# Reshaping a minibinder against SdhE

The target is the FAD assembly factor SdhE from Pseudomonadota.

Target sequence: MANFDESLEIARKRLLFRSWHRGTREMDLLLGRFAERNLQTFSRRQVELYEAMLEHSDSDLYDWMGGREEPPTVLDHDVMKLLINFKFIA

Starting binder: SFEDENGLEYTDEEVKEVSEESAKLAEKLGIEDPELREELFRALLKFSKILKRTFGPSLSEEIYEQSMEEAAELYSPDAKEKAKEQQ

Predicted complex (target, then binder):
């Protein structure tokens, strides 16, 4: 019996915590609101992509979300595109 | 109730429940510094509310408790020491 949903469920909660506890109010709200909106519906692949994305510095994430810099091509996947575009919806 | 810096409001019951859970986790993880215990409590209070708001009925008690403990481990003395060493 496959039980992949429990492992994925814990990862979602861990990433929700990390998104809301970046250390500044601005980053907490930006990443936290994004995670709250999207993590529940992410596939396992998307959860893994988001987890890797959160290992980048808040400075890099902020510059990409704000459009001051383009993300590296290798990081410009569908989850990154959702993150960058989320700013205009909020 | 009170309101935190992110605009979240907490009932007295939520505060009491999380305060008790936070104290248990602090004892288990060897977190003794009062300021760090307060920081842990605030982080867990916010996280508990956000977990329930985000996942609602799909959030099992087992997953909730495991998630709270994993979050608390980031405040343990070992985690703080390792973070400084990682530079």
């Amino acid at each position: 019996m496959a039980n992949f949903d429990e492992s994925l469920e814990i990862a979602r909660k861990r990433l929700l915590f990390r998104s809301w506890h970046r250390g500044t109010r601005e980053m907490d709200l930006l990443l936290g609101r994004f995670a709250e909106r999207n993590l529940q519906t992410f596939s396992r692949r998307q959860v893994e992509l988001y987890e890797a994305m959160l290992e980048h510095s808040d400075s890099d994430l902020y510059d990409w979300m704000g459009g001051r810099e383009e993300p590296p091509t290798v990081l410009d996947h569908d989850v990154m595109k959702l993150l960058i575009n989320f700013k205009f919806i909020a | 109730s009170f309101e935190d810096e992110n605009g979240l409001e907490y009932t007295d019951e939520e505060v009491k429940e999380v305060s008790e859970e936070s104290a248990k986790l602090a004892e288990k993880l060897g977190i003794e510094d009062p300021e760090l215990r307060e920081e842990l409590f605030r982080a867990l209070l916010k996280f508990s509310k956000i977990l329930k708001r985000t996942f609602g009925p799909s959030l099992s008690e087992e997953i909730y408790e495991q998630s709270m403990e994993e979050a608390a481990e980031l405040y343990s003395p070992d985690a703080k020491e390792k973070a400084k060493e990682q530079q």

All structures and changes in binding described here are computed predictions, not measurements.

## 1. A71E

In this binder, A71E is predicted to reduce binding sharply. Binder Ala71, on helix 3, sits against target Phe17, and with glutamate there no reliable complex emerges. The likely trouble is a longer, charged side chain pushed against an aromatic ring. The starting design remains the baseline.

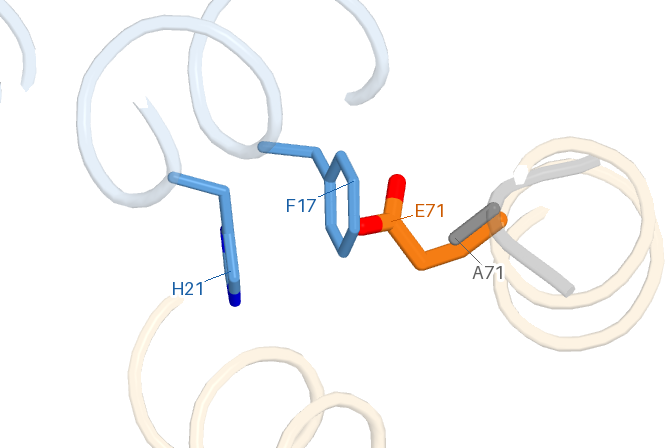
A71E (old side chain gray, new orange) is overlaid on the baseline pose near target Phe17 and His21 (blue). Dashes in these pictures mark polar contacts in a single prediction; a bond that most other predictions lack is treated as absent in the text.

## 2. F55L

Predicted binding with F55L worsens greatly. Binder Phe55, on helix 2, rests on target Lys13, Leu16 and Gln40, whereas the leucine candidate cannot be placed with confidence. Keeping the position hydrophobic is evidently not enough, and the baseline stays.

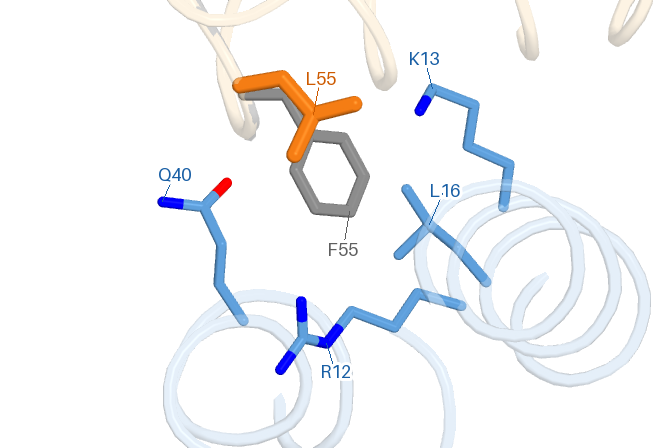
F55L is shown with target Arg12, Lys13, Leu16 and Gln40.

## 3. L51M/I63V

If you make L51M/I63V in this binder, predicted binding goes up substantially. On helix 2, Met51 lies against target Lys13, as the leucine did. On helix 3, Val63 keeps the isoleucine's contact with Lys13 but gives up target Ile10.

A flexible methionine and a smaller valine may fit better around the lysine's aliphatic stem, but the contacts offer no clear explanation, and neither replacement is tested alone. Both enter the baseline.

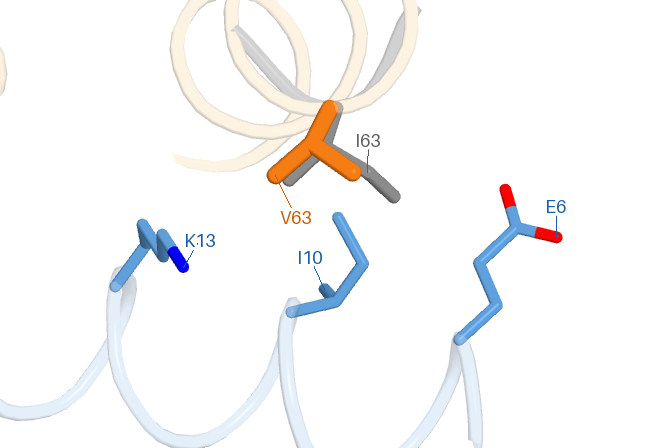
I63V is shown with target Glu6, Ile10 and Lys13.

## 4. N6W/I50F/Q66H/A71W

The N6W/I50F/Q66H/A71W variant is predicted to lose much of its affinity. In the baseline, binder Asn6 grazes target Arg25, Asp28 and Leu29, Ile50 lies on Leu16 and Trp20, Gln66 meets Ile10, and Ala71 meets Phe17. Rings at all these positions may crowd the interface, but without a trustworthy pose I cannot single one out. The baseline is unchanged.

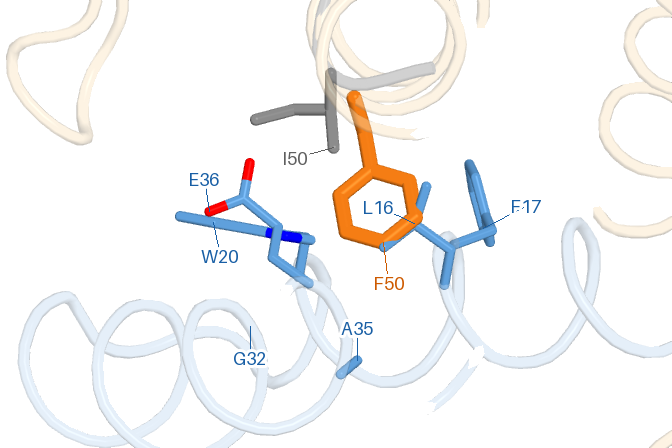
I50F is overlaid on the baseline pose near target Leu16, Phe17, Trp20, Gly32, Ala35 and Glu36.

## 5. N6Y

In this binder, N6Y is expected to boost binding. Asn6, in the binder's N-terminal loop, only brushes target Arg25, Asp28 and Leu29. Tyrosine settles against all of them and hydrogen bonds to Asp28.

The ring offers a broad surface to the leucine and the arginine's stem, while the hydroxyl is a natural partner for a carboxylate. That combination probably explains the gain, and Tyr6 joins the baseline.

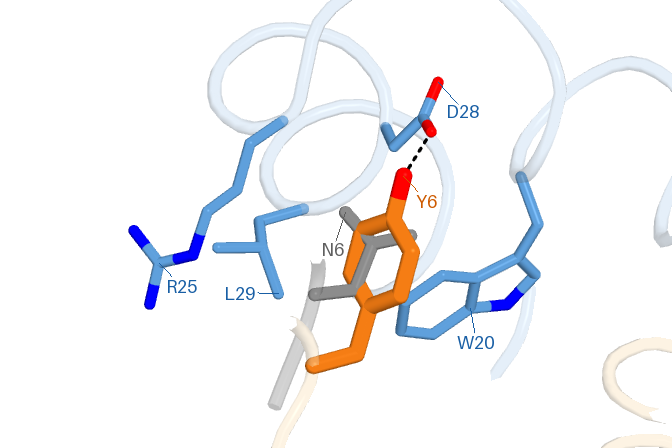
N6Y is shown with target Trp20, Arg25, Asp28 and Leu29.

## 6. F47H

Modelled binding with F47H worsens. Binder Phe47, on helix 2, spans target Lys13, Leu16 and Phe17, while histidine reaches only Phe17. The smaller, more polar ring seems to leave hydrophobic surface uncovered, at a cost in this setting. The baseline keeps Phe47.

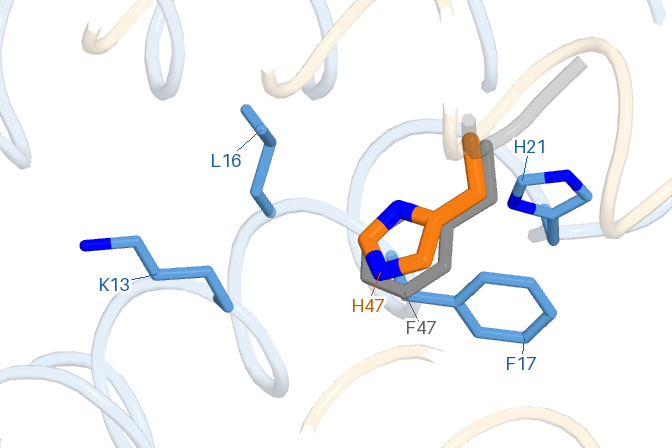
F47H is shown with target Lys13, Leu16, Phe17 and His21.

## 7. Y6F/M51L/T54V/F55W

If you make Y6F/M51L/T54V/F55W, predicted binding goes down steeply, and no dependable pose remains. Y6F removes the hydroxyl available to target Asp28, and M51L restores leucine beside target Lys13. T54V and F55W alter neighboring helix 2 residues that both lean on target Leu16. Any of these could contribute, and none is kept.

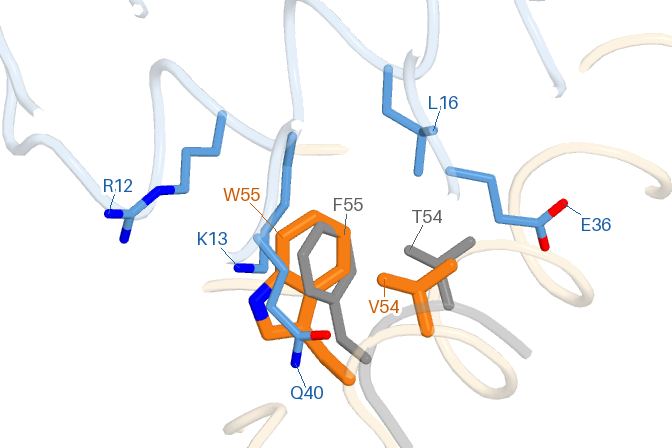
F55W and T54V are shown with target Arg12, Lys13, Leu16, Glu36 and Gln40.

## 8. T54V

The T54V variant suffers a large loss of predicted affinity. Binder Thr54 touches target Leu16 and Glu36, and so does valine, so the contacts do not explain the drop. Trading a hydroxyl for a methyl beside a carboxylate may be unfavorable in this background, but that is a guess. The baseline retains Thr54.

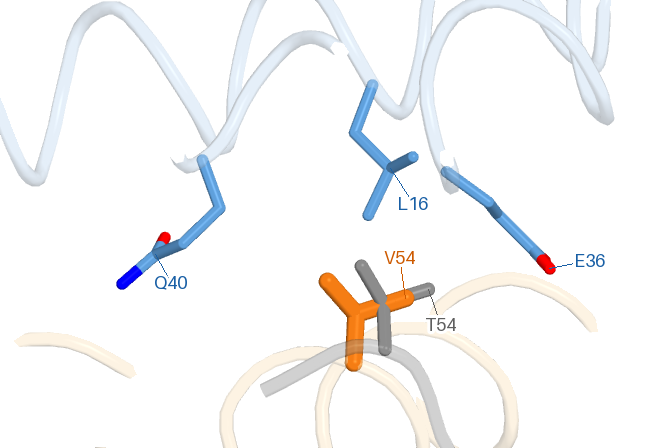
T54V is shown with target Leu16, Glu36 and Gln40.

## 9. E14D/F47H/T54V/F55D

In this binder, E14D/F47H/T54V/F55D is predicted to boost binding. Binder Asp55 trades the phenylalanine's packing for a salt bridge with target Lys13, although it also comes near the like charge of target Glu9. Val54 now meets target Glu36 and Gln40 in place of Leu16 and Glu36, and His47 again touches only Phe17. Binder Val63 loses its contact with Lys13, while position 14, on helix 1, has no consistent target contact before or after.

F47H and T54V each hurt alone, so their effects are either outweighed or altered here. The new salt bridge is a tempting explanation, but F55D is never isolated. The whole set becomes part of the baseline.

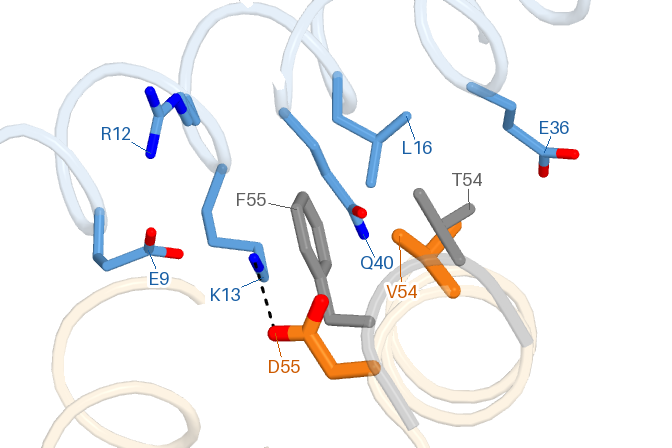
F55D and T54V are shown with target Glu9, Arg12, Lys13, Leu16, Glu36 and Gln40.

## 10. I50L

Predicted binding with I50L holds about level. Binder Ile50, on helix 2, contacts target Leu16 and Trp20, and leucine retains only Trp20. An aliphatic side chain against the indole may be what matters most here. With no clear gain, the baseline keeps isoleucine.

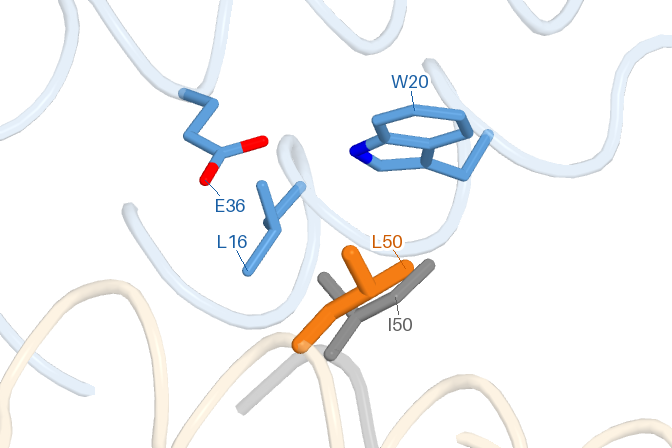
I50L is shown with target Leu16, Trp20 and Glu36.

## 11. S67T/E70H/A71L/Y75H

If you make S67T/E70H/A71L/Y75H, computed binding falls a long way. Along the baseline's helix 3, Ser67 touches target Lys13, Glu70 forms a salt bridge with Arg14, Ala71 sits on Phe17, and Tyr75 just skims that same ring.

The candidate removes the acid and adds bulk at positions 67 and 71. Either could matter, but its pose is too uncertain to tell, and it is set aside.

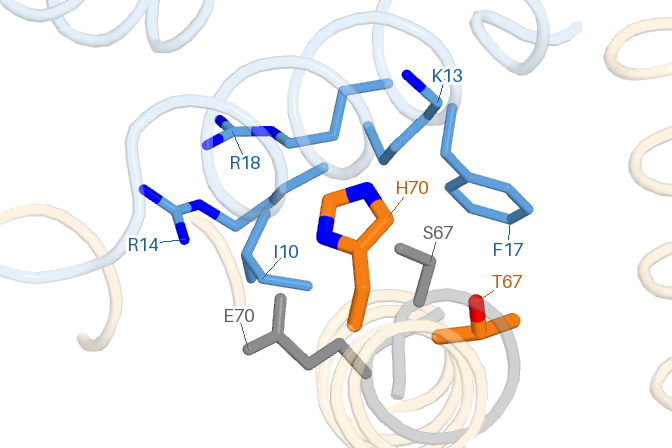
E70H and S67T are overlaid on the baseline pose near target Ile10, Lys13, Arg14, Phe17 and Arg18.

## 12. Y6V/K46T/R53V/V54T

The Y6V/K46T/R53V/V54T variant is expected to lose a great deal of affinity. Binder Val6 leaves the tyrosine's site and meets target Trp20 instead. On helix 2, Lys46 lies against target Trp20 and His21, hydrogen bonds to the Trp20 backbone and pairs with Asp28, whereas threonine scarcely reaches His21. Val53 loses the arginine's salt bridge to target Glu36, and Thr54 keeps Gln40 but not Glu36.

The binder's N-terminus rearranges too. Phe2 finds target Trp20, and Glu5 swaps its backbone hydrogen bond with target Arg25 for one with Arg33, while gaining a salt bridge to Arg25. These additions apparently cannot offset the losses, and the baseline stands.

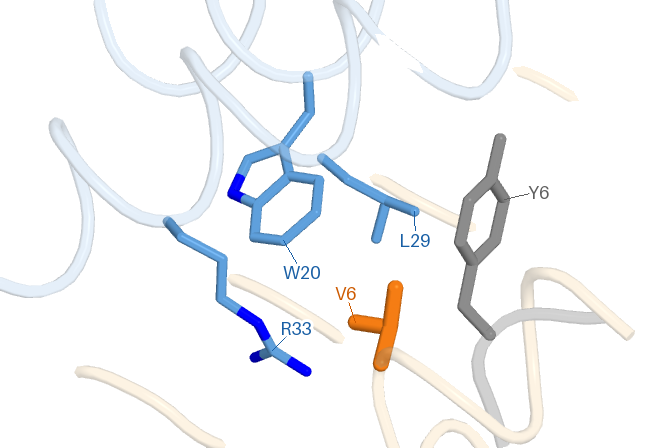
Y6V is shown with target Trp20, Leu29 and Arg33, with the baseline binder overlaid on the new pose.

## 13. E70R

In this binder, E70R is predicted to reduce binding severely, leaving no credible complex. Binder Glu70 pairs with target Arg14, and the replacement puts a positive charge opposite that arginine. Lost attraction and added repulsion are the natural reading. Glu70 stays.

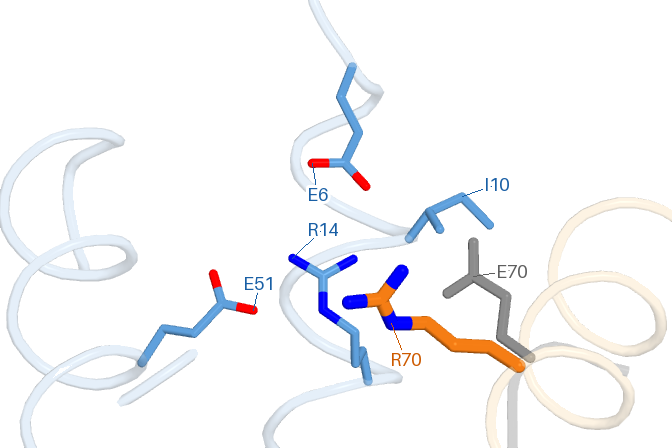
E70R is overlaid on the baseline pose near target Glu6, Ile10, Arg14 and Glu51.

## 14. Y6F/K46L/S67D/L74W

Modelled binding with Y6F/K46L/S67D/L74W worsens markedly. Binder Phe6 and Leu46 lack the groups that engage target Asp28 in the baseline. Asp67 brings a charge where serine rests on target Lys13, and Trp74 enlarges a leucine lying against target Phe17.

Leaving Asp28 without these partners is a plausible cause, but the pose is unreliable and the effects cannot be separated. Nothing is carried forward.

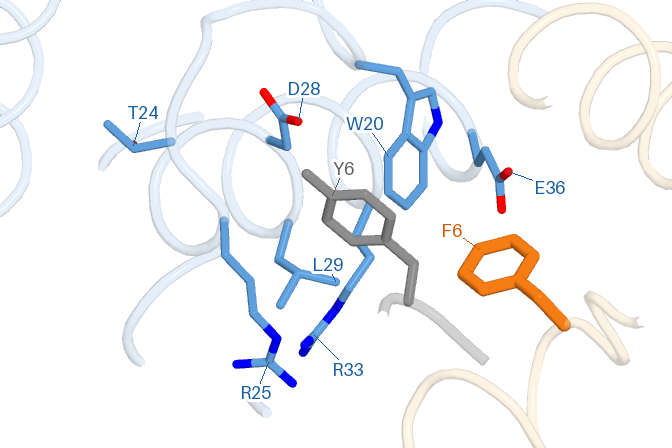
Y6F is overlaid on the baseline pose near target Trp20, Thr24, Arg25, Asp28, Leu29, Arg33 and Glu36.

## 15. I50K

If you make I50K, predicted binding goes down sharply. Binder Lys50 still touches target Trp20 and gains a salt bridge with Glu36, but it loses Leu16, and binder Lys46 no longer packs against Trp20.

Leucine also gave up Leu16 with little effect, so that loss is an unlikely culprit. More probably, a charge suits this hydrophobic spot poorly and unsettles Lys46. The baseline keeps Ile50.

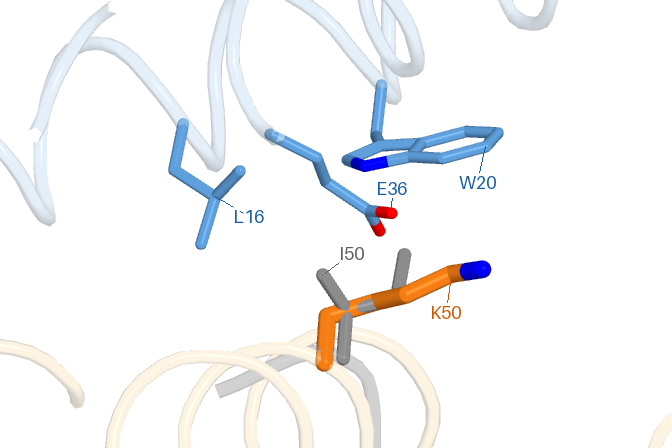
I50K is shown with target Leu16, Trp20 and Glu36.

## 16. Y6E/M51L/R53K/L59E

The Y6E/M51L/R53K/L59E variant shows a large drop in predicted affinity and has no convincing pose. Y6E puts an acid where the binder's tyrosine meets target Asp28, inviting repulsion. M51L changes the packing against target Lys13, R53K shortens the partner of target Glu36, and L59E charges a loop residue that only grazes Lys13. I suspect Glu6 most, though it is not tested alone. The baseline is retained.

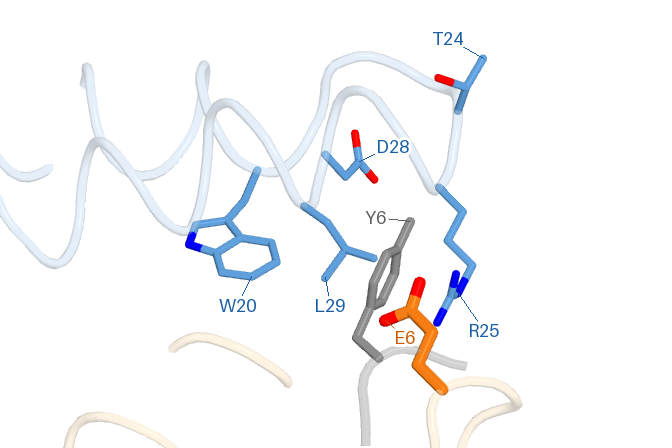
Y6E is overlaid on the baseline pose near target Trp20, Thr24, Arg25, Asp28 and Leu29.

## The final design

The best design is candidate 9, which carries N6Y/E14D/F47H/L51M/T54V/F55D/I63V. Its interface is modelled with confidence, and it is predicted to bind far better than the starting design.

Final binder: SFEDEYGLEYTDEDVKEVSEESAKLAEKLGIEDPELREELFRALLKHSKIMKRVDGPSLSEEVYEQSMEEAAELYSPDAKEKAKEQQ

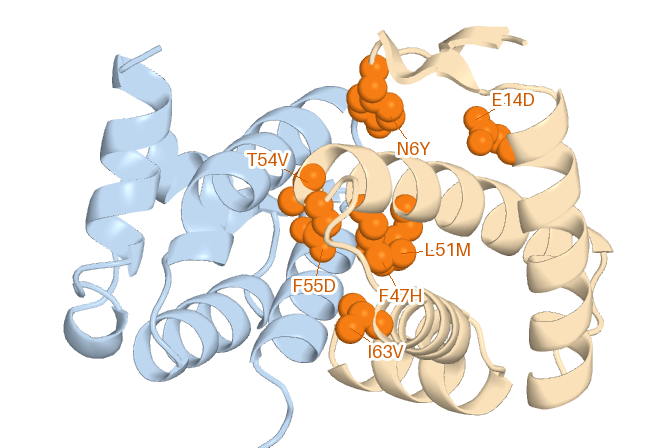
The final complex shows the target in pale blue and the binder in pale orange, with side chains that differ from the start as orange spheres.

## What SdhE wants from a binder

The predictions favor a hydrophobic center flanked by matched polar groups. Target Phe17 is covered by binder Ala43, His47, Ala71 and Leu74, and position 71 seems best left small, since every larger residue tried there belongs to a much poorer candidate. Against target Leu16 and Trp20, binder position 50 favors an aliphatic residue, isoleucine or leucine.

Around that center, the clearest single gain is binder Tyr6, whose ring and hydroxyl suit target Arg25, Asp28 and Leu29. The best-supported charge pair is binder Glu70 with target Arg14. The final model also pairs binder Lys46 with target Asp28 and binder Arg53 with target Glu36, though neither is probed alone.

Target Lys13 takes packing from binder Met51 and Ser67 and a salt bridge from Asp55, while binder Val63 and Gln66 cover target Ile10 in the final model. Met51 and Val63 are favored as a pair, and His47, Val54 and Asp55 only as a group that also includes Asp14.

The predictions argue against a charge at binder positions 50 or 71, against reversing the charge at 70, and against assuming that mild replacements such as F55L or T54V are safe on their own.